Student: A valine near the end of one target helix stands out, with a glutamine and a tyrosine of the binder both leaning on it. What are we looking at?

Tutor: A SLOG family protein from Ruminococcus and a 64-residue minibinder. All structures and outcomes here come from a prediction model, so real binding may differ.

Student: These are the sequences.

Target: MRIAIVGSRNLTVSMETLEKVLPWYTDEILSGGARGIDSCAKQYAKMKNMKYIEYLPEYEKYGRSAPLVRNIKLIVDSPMVYAFWDGKSRGTKYVISNCRKMGIPCKVFLLIDDDYTEVTPLD

Starting binder: QRFRREQYKALLKVGYSEAERNPKFKKLLEKYKEKIERAERRGDEEAYEDYVIEFMASLMAAEY

The predicted pose of the binder on its target:
């Protein structure tokens, strides 16, 4: 199964946590190619020898909207999304909100005292 | 592909719903609805997808 991993540039997640929360049948990872969570997703895919796809912002085409467009394309192409969120990042909140509205399965992991806890989106 | 088509359709439905709820998006909605419908009539799948994405990005750039 293809899974998109999203999260803030200022957050990280351990390989142990990713191994624990991702389904055992995961075989392809999508990410936005940024630092932080995206880098952790890249490292995990490499470690597990999974197919890895990066969606980079197209600044020449979309200018300041390029990161927004990149995130839209990423969630549209993903049957399931895993979000690692500090509860504050607007970019990650945007992804969570649109997945919910579109009916795309999205698991949200909120950072609490250096641990990620799965939560019900937005509430 | 059928999955890709369904996802763009779902995205567009979200965008239309949000734009219809807020009068400040009336002109944006009218502009993109015309472009999207034209691309659909022509069977121009690439243009359809591009316009749906542009519409959503424009909505989101207005502060989410």
């Amino acid at each position: 199964m293809r899974i998109a991993i999203v999260g803030s540039r200022n957050l990280t997640v351990s390989m142990e946590t990713l191994e624990k929360v991702l389904p055992w049948y995961t075989d392809e990872i999508l990410s936005g190619g940024a630092r932080g969570i995206d880098s952790c997703a890249k490292q995990y895919a490499k470690m597990k020898n999974m197919k890895y796809i990066e969606y980079l912002p197209e600044y020449e085409k979309y200018g300041r909207s390029a990161p927004l467009v990149r995130n839209i394309k990423l969630i549209v192409d993903s049957p399931m999304v895993y979000a690692f969120w500090d509860g504050k990042s607007r970019g990650t909140k945007y992804v969570i909100s649109n997945c919910r509205k579109m009916g795309i399965p999205c698991k949200v992991f909120l950072l609490i005292d250096d641990d990620y806890t799965e939560v019900t989106p937005l509430d | 592909q059928r999955f890709r088509r369904e996802q763009y359709k779902a995205l567009l439905k979200v965008g239309y719903s949000e734009a219809e709820r807020n009068p400040k998006f009336k002109k944006l909605l009218e502009k993109y609805k015309e472009k999207i419908e034209r691309a659909e009539r022509r069977g121009d799948e690439e243009a359809y997808e591009d316009y749906v994405i542009e519409f959503m990005a424009s909505l989101m750039a207005a502060e989410y």

How do they meet?

Tutor: That valine is target V76. Binder helix 1 runs past it and M102, with salt bridges to target D77 and K101. Binder helix 3 lies along target L68, V69, K73 and Y94. Each variant is compared with the template, the best design so far.

Student: Take binder mutation Q7N. The glutamine rests against target V76.

Tutor: It scores far above the start and becomes the template. N7 hydrogen-bonds to the V76 backbone and touches V76 and I104, while binder L11 reaches target I72. The shorter side chain probably sets its amide at the right distance from that backbone.

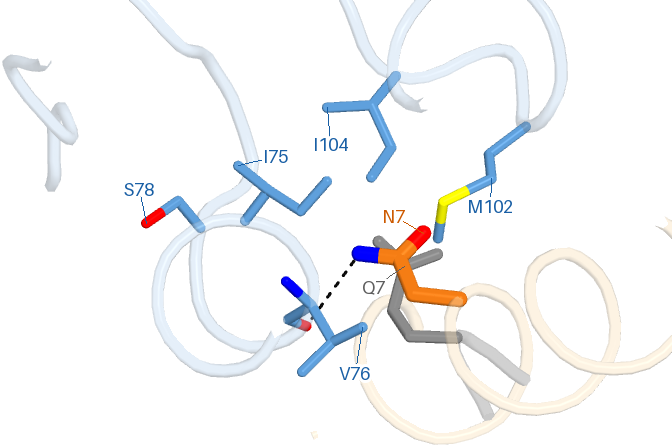
Q7N near target V76 and I104, with the old side chain gray, the new one orange and target residues blue. These views use one predicted model apiece and draw its polar contacts as dashes; the text counts only contacts that most of the models share.

Student: What about Y8H+L11V? Binder Y8 touches target V76, and L11 touches I72 and M102.

Tutor: The predicted effect is strongly negative. H8 still meets V76, but V11 keeps only M102. Valine may be too short to fill the leucine's space, though the histidine could share the blame.

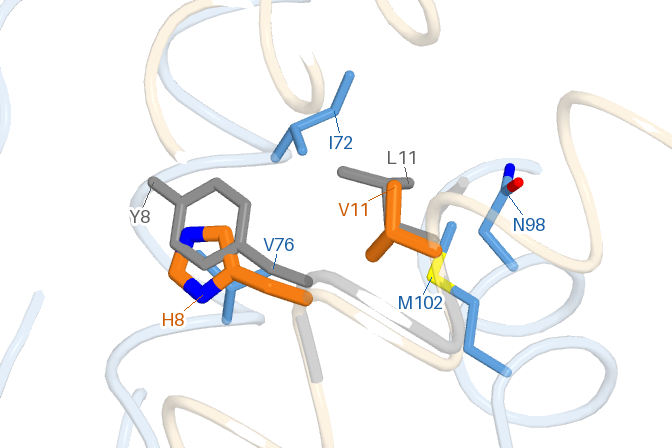
Y8H+L11V with target I72, V76 and M102.

Student: And R4N+L11Y? Binder R4 forms the salt bridge with target D77, and L11 again spans I72 and M102.

Tutor: That ranks far worse, and the model cannot place the binder reliably, leaving no contacts to read. Losing the charge or crowding a hydrophobic patch with tyrosine could each be responsible.

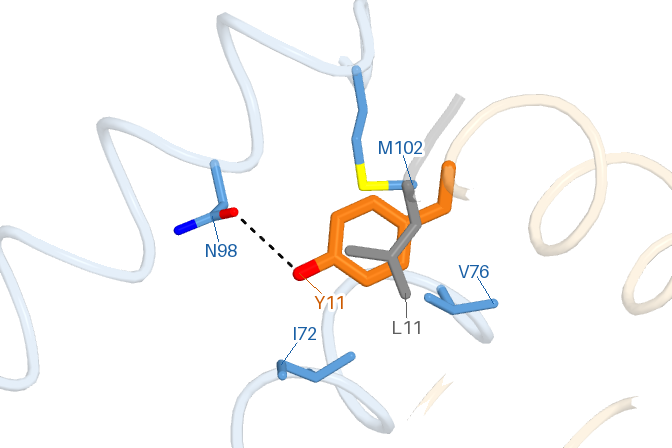
L11Y with target I72, V76 and M102.

Student: On helix 3, how does I53Q+E54Q+A61N fare? I53 lies against target Y62 and K73, while E54 grazes K61 and A61 grazes S65.

Tutor: It scores below the template. Q53 hydrogen-bonds to target Y62 and N61 to S65, and Q54 just reaches Y62, but binder L11, A57 and M60 lose packing contacts. The new hydrogen bonds apparently don't repay that loss; polar groups must give up water to form them.

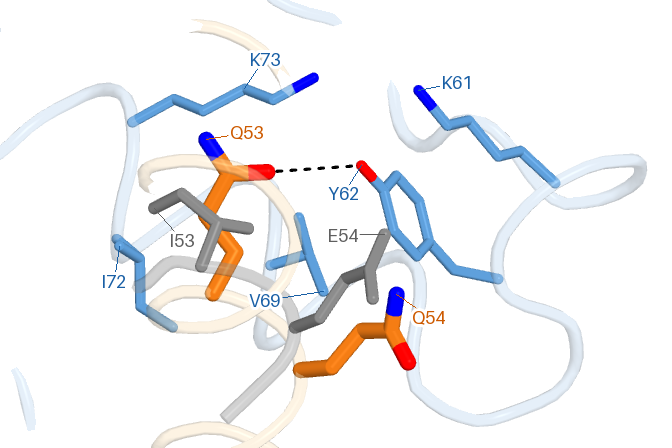
I53Q+E54Q with target K61, Y62, V69 and K73.

Student: L11V+E18R changes the leucine on target I72 and M102, and the glutamate paired with K101.

Tutor: The predicted effect is negative. V11 touches V76 and M102 but misses I72. R18 hydrogen-bonds to target N98, yet puts a positive charge beside K101. Repulsion where there was attraction is a plausible cost, alongside the shorter side chain at 11.

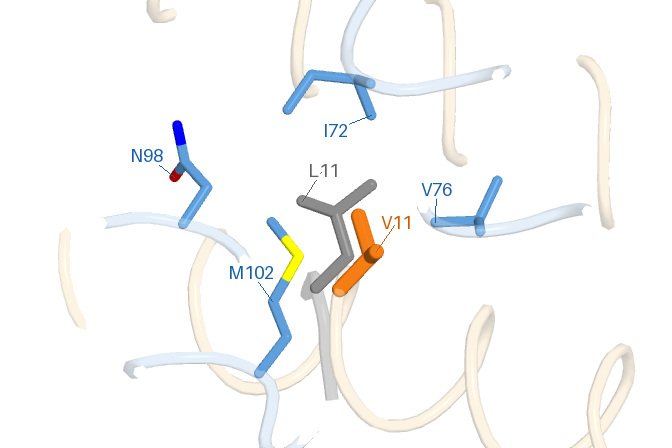
L11V with target I72, V76 and M102.

Student: Then N7A+L11W? N7 holds the target V76 backbone, next to L11 on I72 and M102.

Tutor: This variant scores far below the template, with no dependable binding arrangement. Alanine cannot make the side-chain hydrogen bond, and tryptophan may be too bulky, but their effects can't be separated.

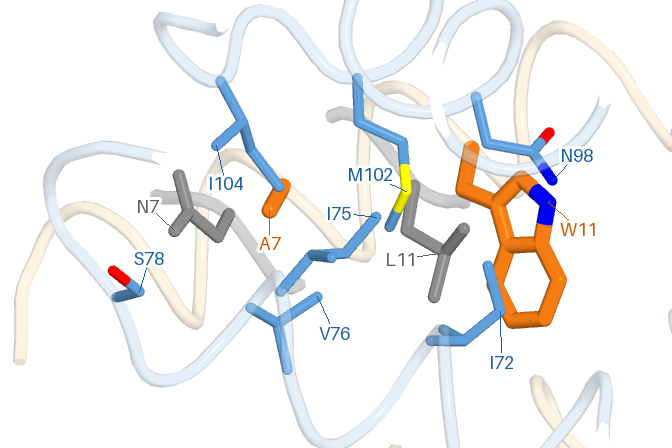
N7A+L11W with target I72, V76, M102 and I104.

Student: D44N+Y64Q alters two binder loop residues. D44 has no lasting contact with the target, and Y64 leans on L68.

Tutor: It ranks better, so both mutations enter the template. Q64 lies against target R64 and hydrogen-bonds to it, while N44 stays off the interface. Binder N7 also gains a hydrogen bond to the S78 backbone, and L11 reaches V76. An amide may suit this polar edge, though D44N could contribute indirectly.

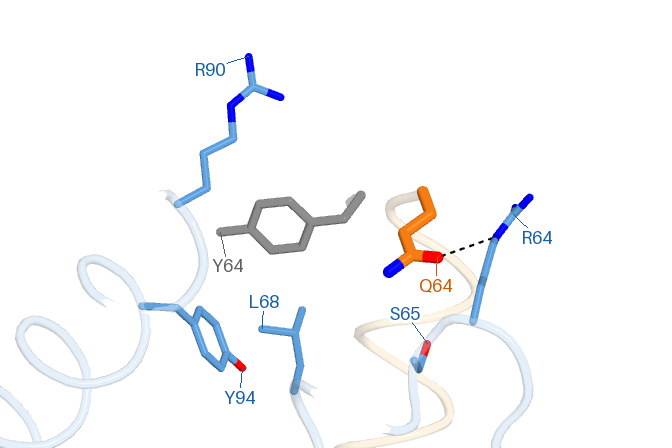
Y64Q with target R64 and L68.

Student: What does M60Q do? The methionine sits among target L68, I72 and Y94.

Tutor: The ranking is about level, and the template keeps methionine. Q60 retains L68 and Y94 but not I72. Binder I53 gains V69, while N7 and L11 lose some contacts. Glutamine has a similar length, which may let it cover much of the same surface.

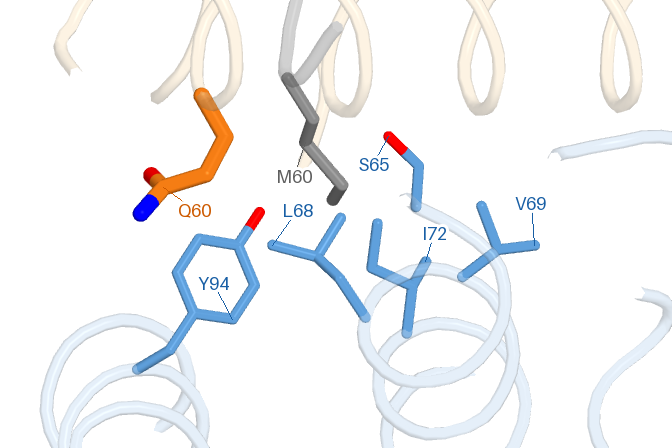
M60Q with target L68, I72 and Y94.

Student: Consider A10P+A61G. Binder A10 touches target M102, and A61 only brushes S65.

Tutor: The predicted effect is negative and large, and the binder's placement becomes uncertain. Proline breaks a helix's backbone hydrogen bonding and glycine makes it more flexible, so either interface helix could be unsettled.

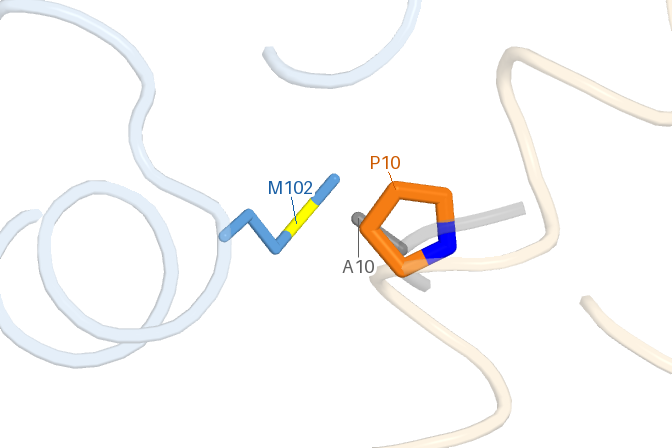
A10P with target M102.

Student: And R4E+L11M+E18V? R4 and E18 pair with target D77 and K101, and L11 now touches I72, V76 and M102.

Tutor: It ranks far worse, again without a trustworthy complex. The sequence loses both salt-bridge partners and puts an acid where D77 had an arginine. That seems reason enough, so we learn little about methionine at 11.

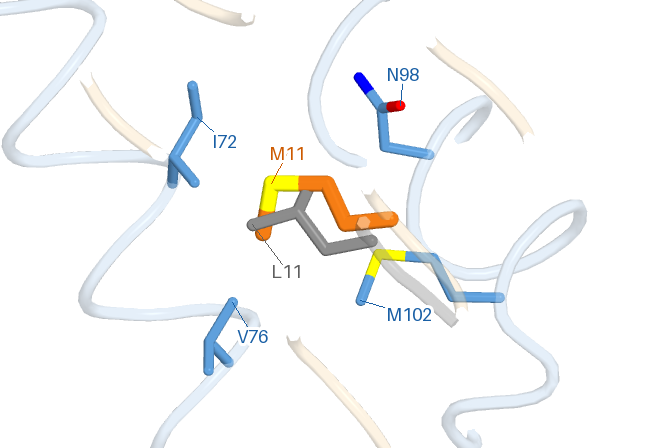
L11M with target I72, V76 and M102.

Student: F3I+Y8V+A61L? Binder F3 covers target D77, S78 and P79, Y8 touches V76, and A61 has its slight contact with S65.

Tutor: This scores above the template, and all three carry forward. I3 only skims the target and V8 keeps V76, while L61 settles against R64 and L68. Binder I53 gains I72, although L11 loses I72 and V76. The leucine's added packing is a likely contributor, but this variant cannot single it out.

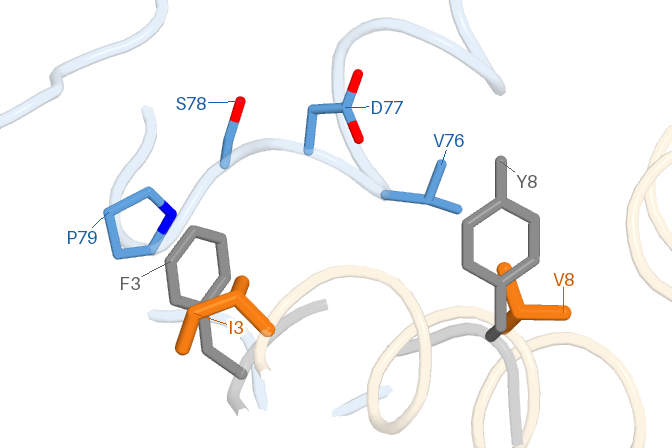
F3I+Y8V with target V76, D77, S78 and P79.

Student: What happens with L61G alone, at that contact with target R64 and L68?

Tutor: It ranks worse. G61 makes no consistent contact. This single mutation supports a role for the leucine, presumably through covering L68 and the arginine's carbon chain, and through favoring a helix more than glycine does.

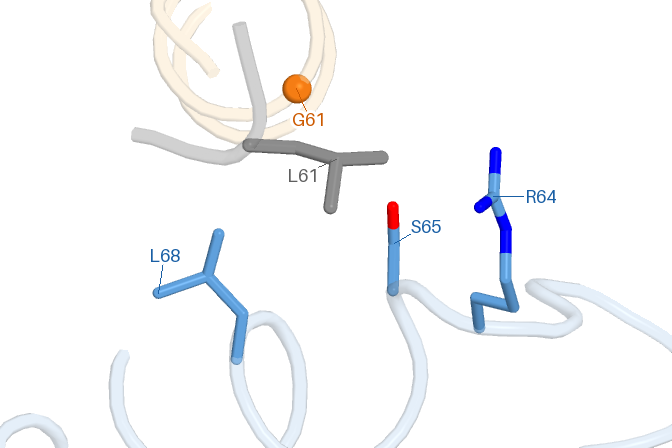
L61G with target R64, S65 and L68.

Student: How about E54F+L61Y? Binder E54 now lies against target Y62, and L61 against R64 and L68.

Tutor: The variant falls far below the template. F54 still meets Y62, and Y61 keeps the leucine's partners while adding a hydrogen bond to R64. The contacts don't explain the drop.

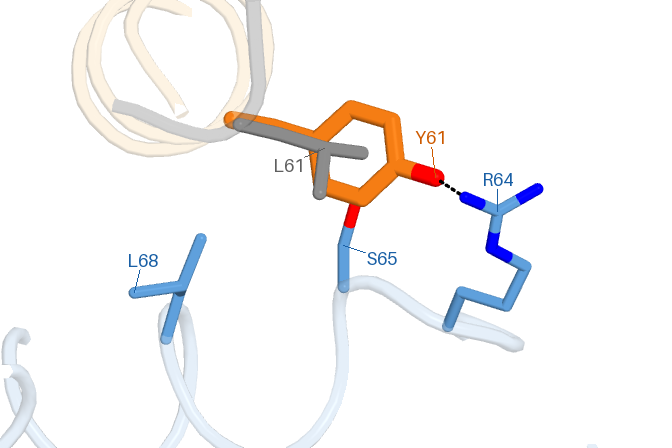
L61Y with target R64, S65 and L68.

Student: And N7T+E54G? N7 bonds to the backbone of target V76 and S78, and E54 rests on Y62.

Tutor: Here the predicted effect is strongly negative, and no binding position is assigned with confidence. Threonine's short hydroxyl arm probably cannot replace the asparagine amide, and glycine may also loosen helix 3.

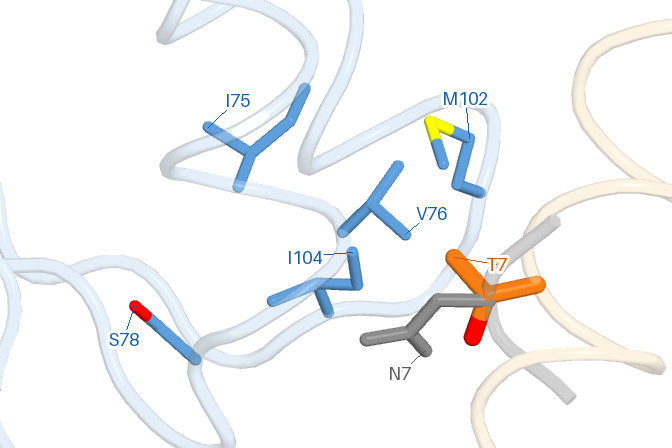
N7T with target V76, S78 and I104.

Student: What of K27G+M60Q? K27, on binder helix 2, makes no regular target contact, and M60 touches L68, I72 and Y94.

Tutor: The pair ranks better and joins the template. G27 stays clear of the target. Q60 lies against Y94 and hydrogen-bonds to N98, and binder L11 regains I72. The new bond may help, but M60Q alone was neutral on an earlier template, so K27G or the intervening mutations may matter too.

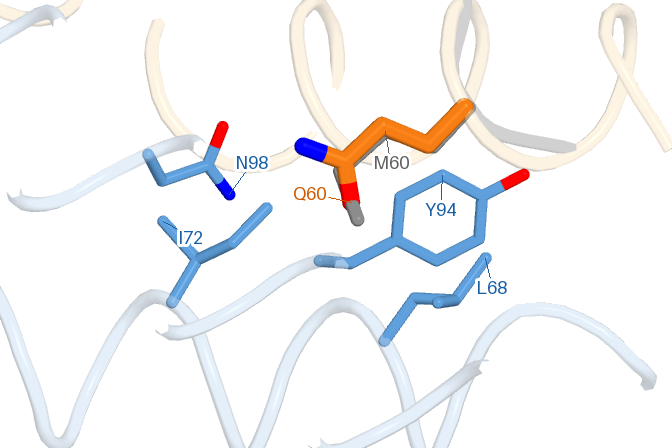
M60Q with target L68, I72, Y94 and N98.

Student: Take I36V+D50E+E63Q. Binder I36 is off the interface, D50 just reaches target K61, and E63 brushes Y94.

Tutor: It scores below the template. E50 forms a salt bridge with K61 and a hydrogen bond to Y62, while V36 and Q63 make no stable contact. Binder L11 and M56 both lose I72, and E54 loses Y62. Lost packing may outweigh an exposed salt bridge, or V36 may disturb the binder's own fold.

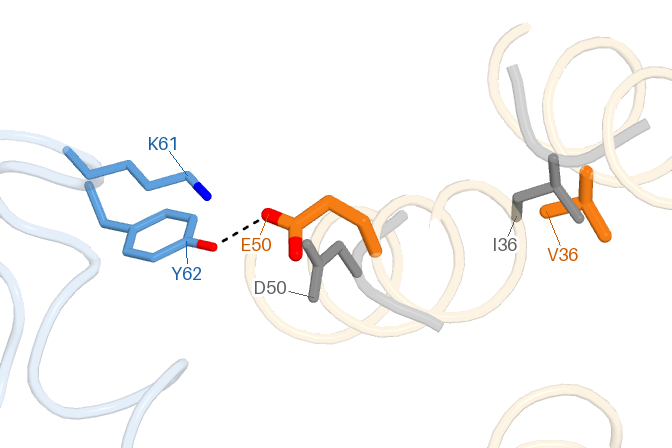
I36V+D50E with target K61 and Y62.

Student: And M56A+E63Q? M56 touches target I72, and E63 has that light contact with Y94.

Tutor: The predicted effect is roughly neutral, so the template stands. A56 only grazes I72 and Y94, and Q63 makes no persistent contact. Binder Q60 gains L68, but L11 loses I72, and I53 and A57 lose V69. Those losses seem tolerable here, so contacts alone don't settle a ranking.

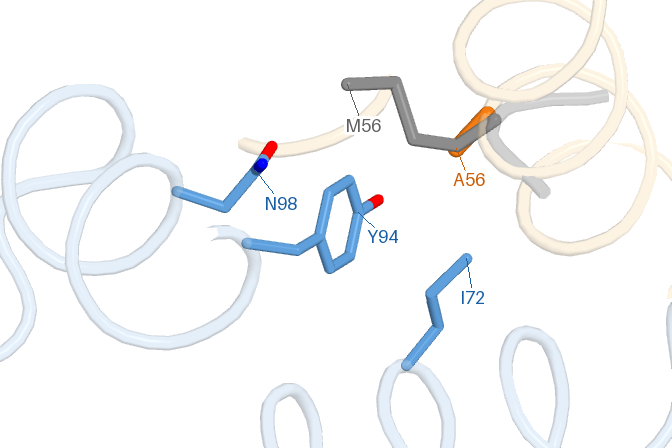
M56A with target I72, Y94 and N98.

Student: Which design is best overall?

Tutor: The one carrying F3I+Q7N+Y8V+K27G+D44N+M60Q+A61L+Y64Q. It ranks far better than the start, and its interface is predicted with confidence.

Final binder: QRIRRENVKALLKVGYSEAERNPKFKGLLEKYKEKIERAERRGNEEAYEDYVIEFMASLQLAEQ

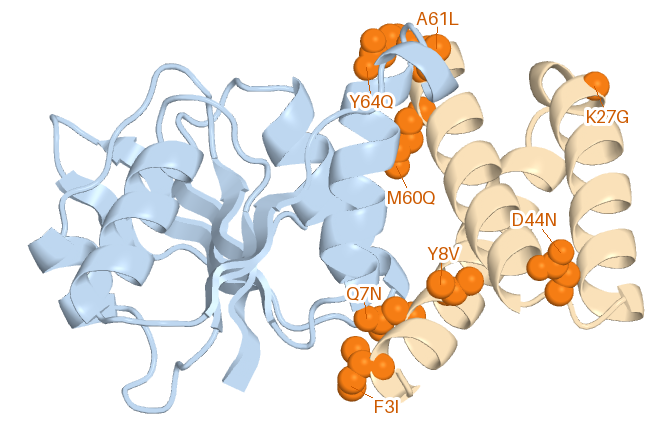
The final complex, with the target pale blue, the binder pale orange and side chains that differ from the start as orange spheres.

Student: So what does this target want from a binder?

Tutor: On helix 1, the predictions most clearly favor asparagine at 7, bonding to the backbone of target V76 and S78. They favor leucine at 11, against I72 and M102: every variant replacing it ranks worse, though none changes it alone. Around these, the best design keeps hydrophobic A10 and V14 on M102, R4 opposite D77 and E18 opposite K101. Positions 3 and 8 accept aliphatic side chains in place of rings.

On helix 3, they favor leucine at 61 over target R64 and L68 and, less certainly, isoleucine at 53 over V69 and I72. Glutamine is accommodated at 60 and 64, near Y94, and position 56 appears tolerant.

Mostly on the evidence of combined mutations, the predictions argue against like charges facing D77 or K101, aromatic rings at 11 or 61, proline or glycine in the interface helices, and extra polar contacts that come at the expense of hydrophobic packing.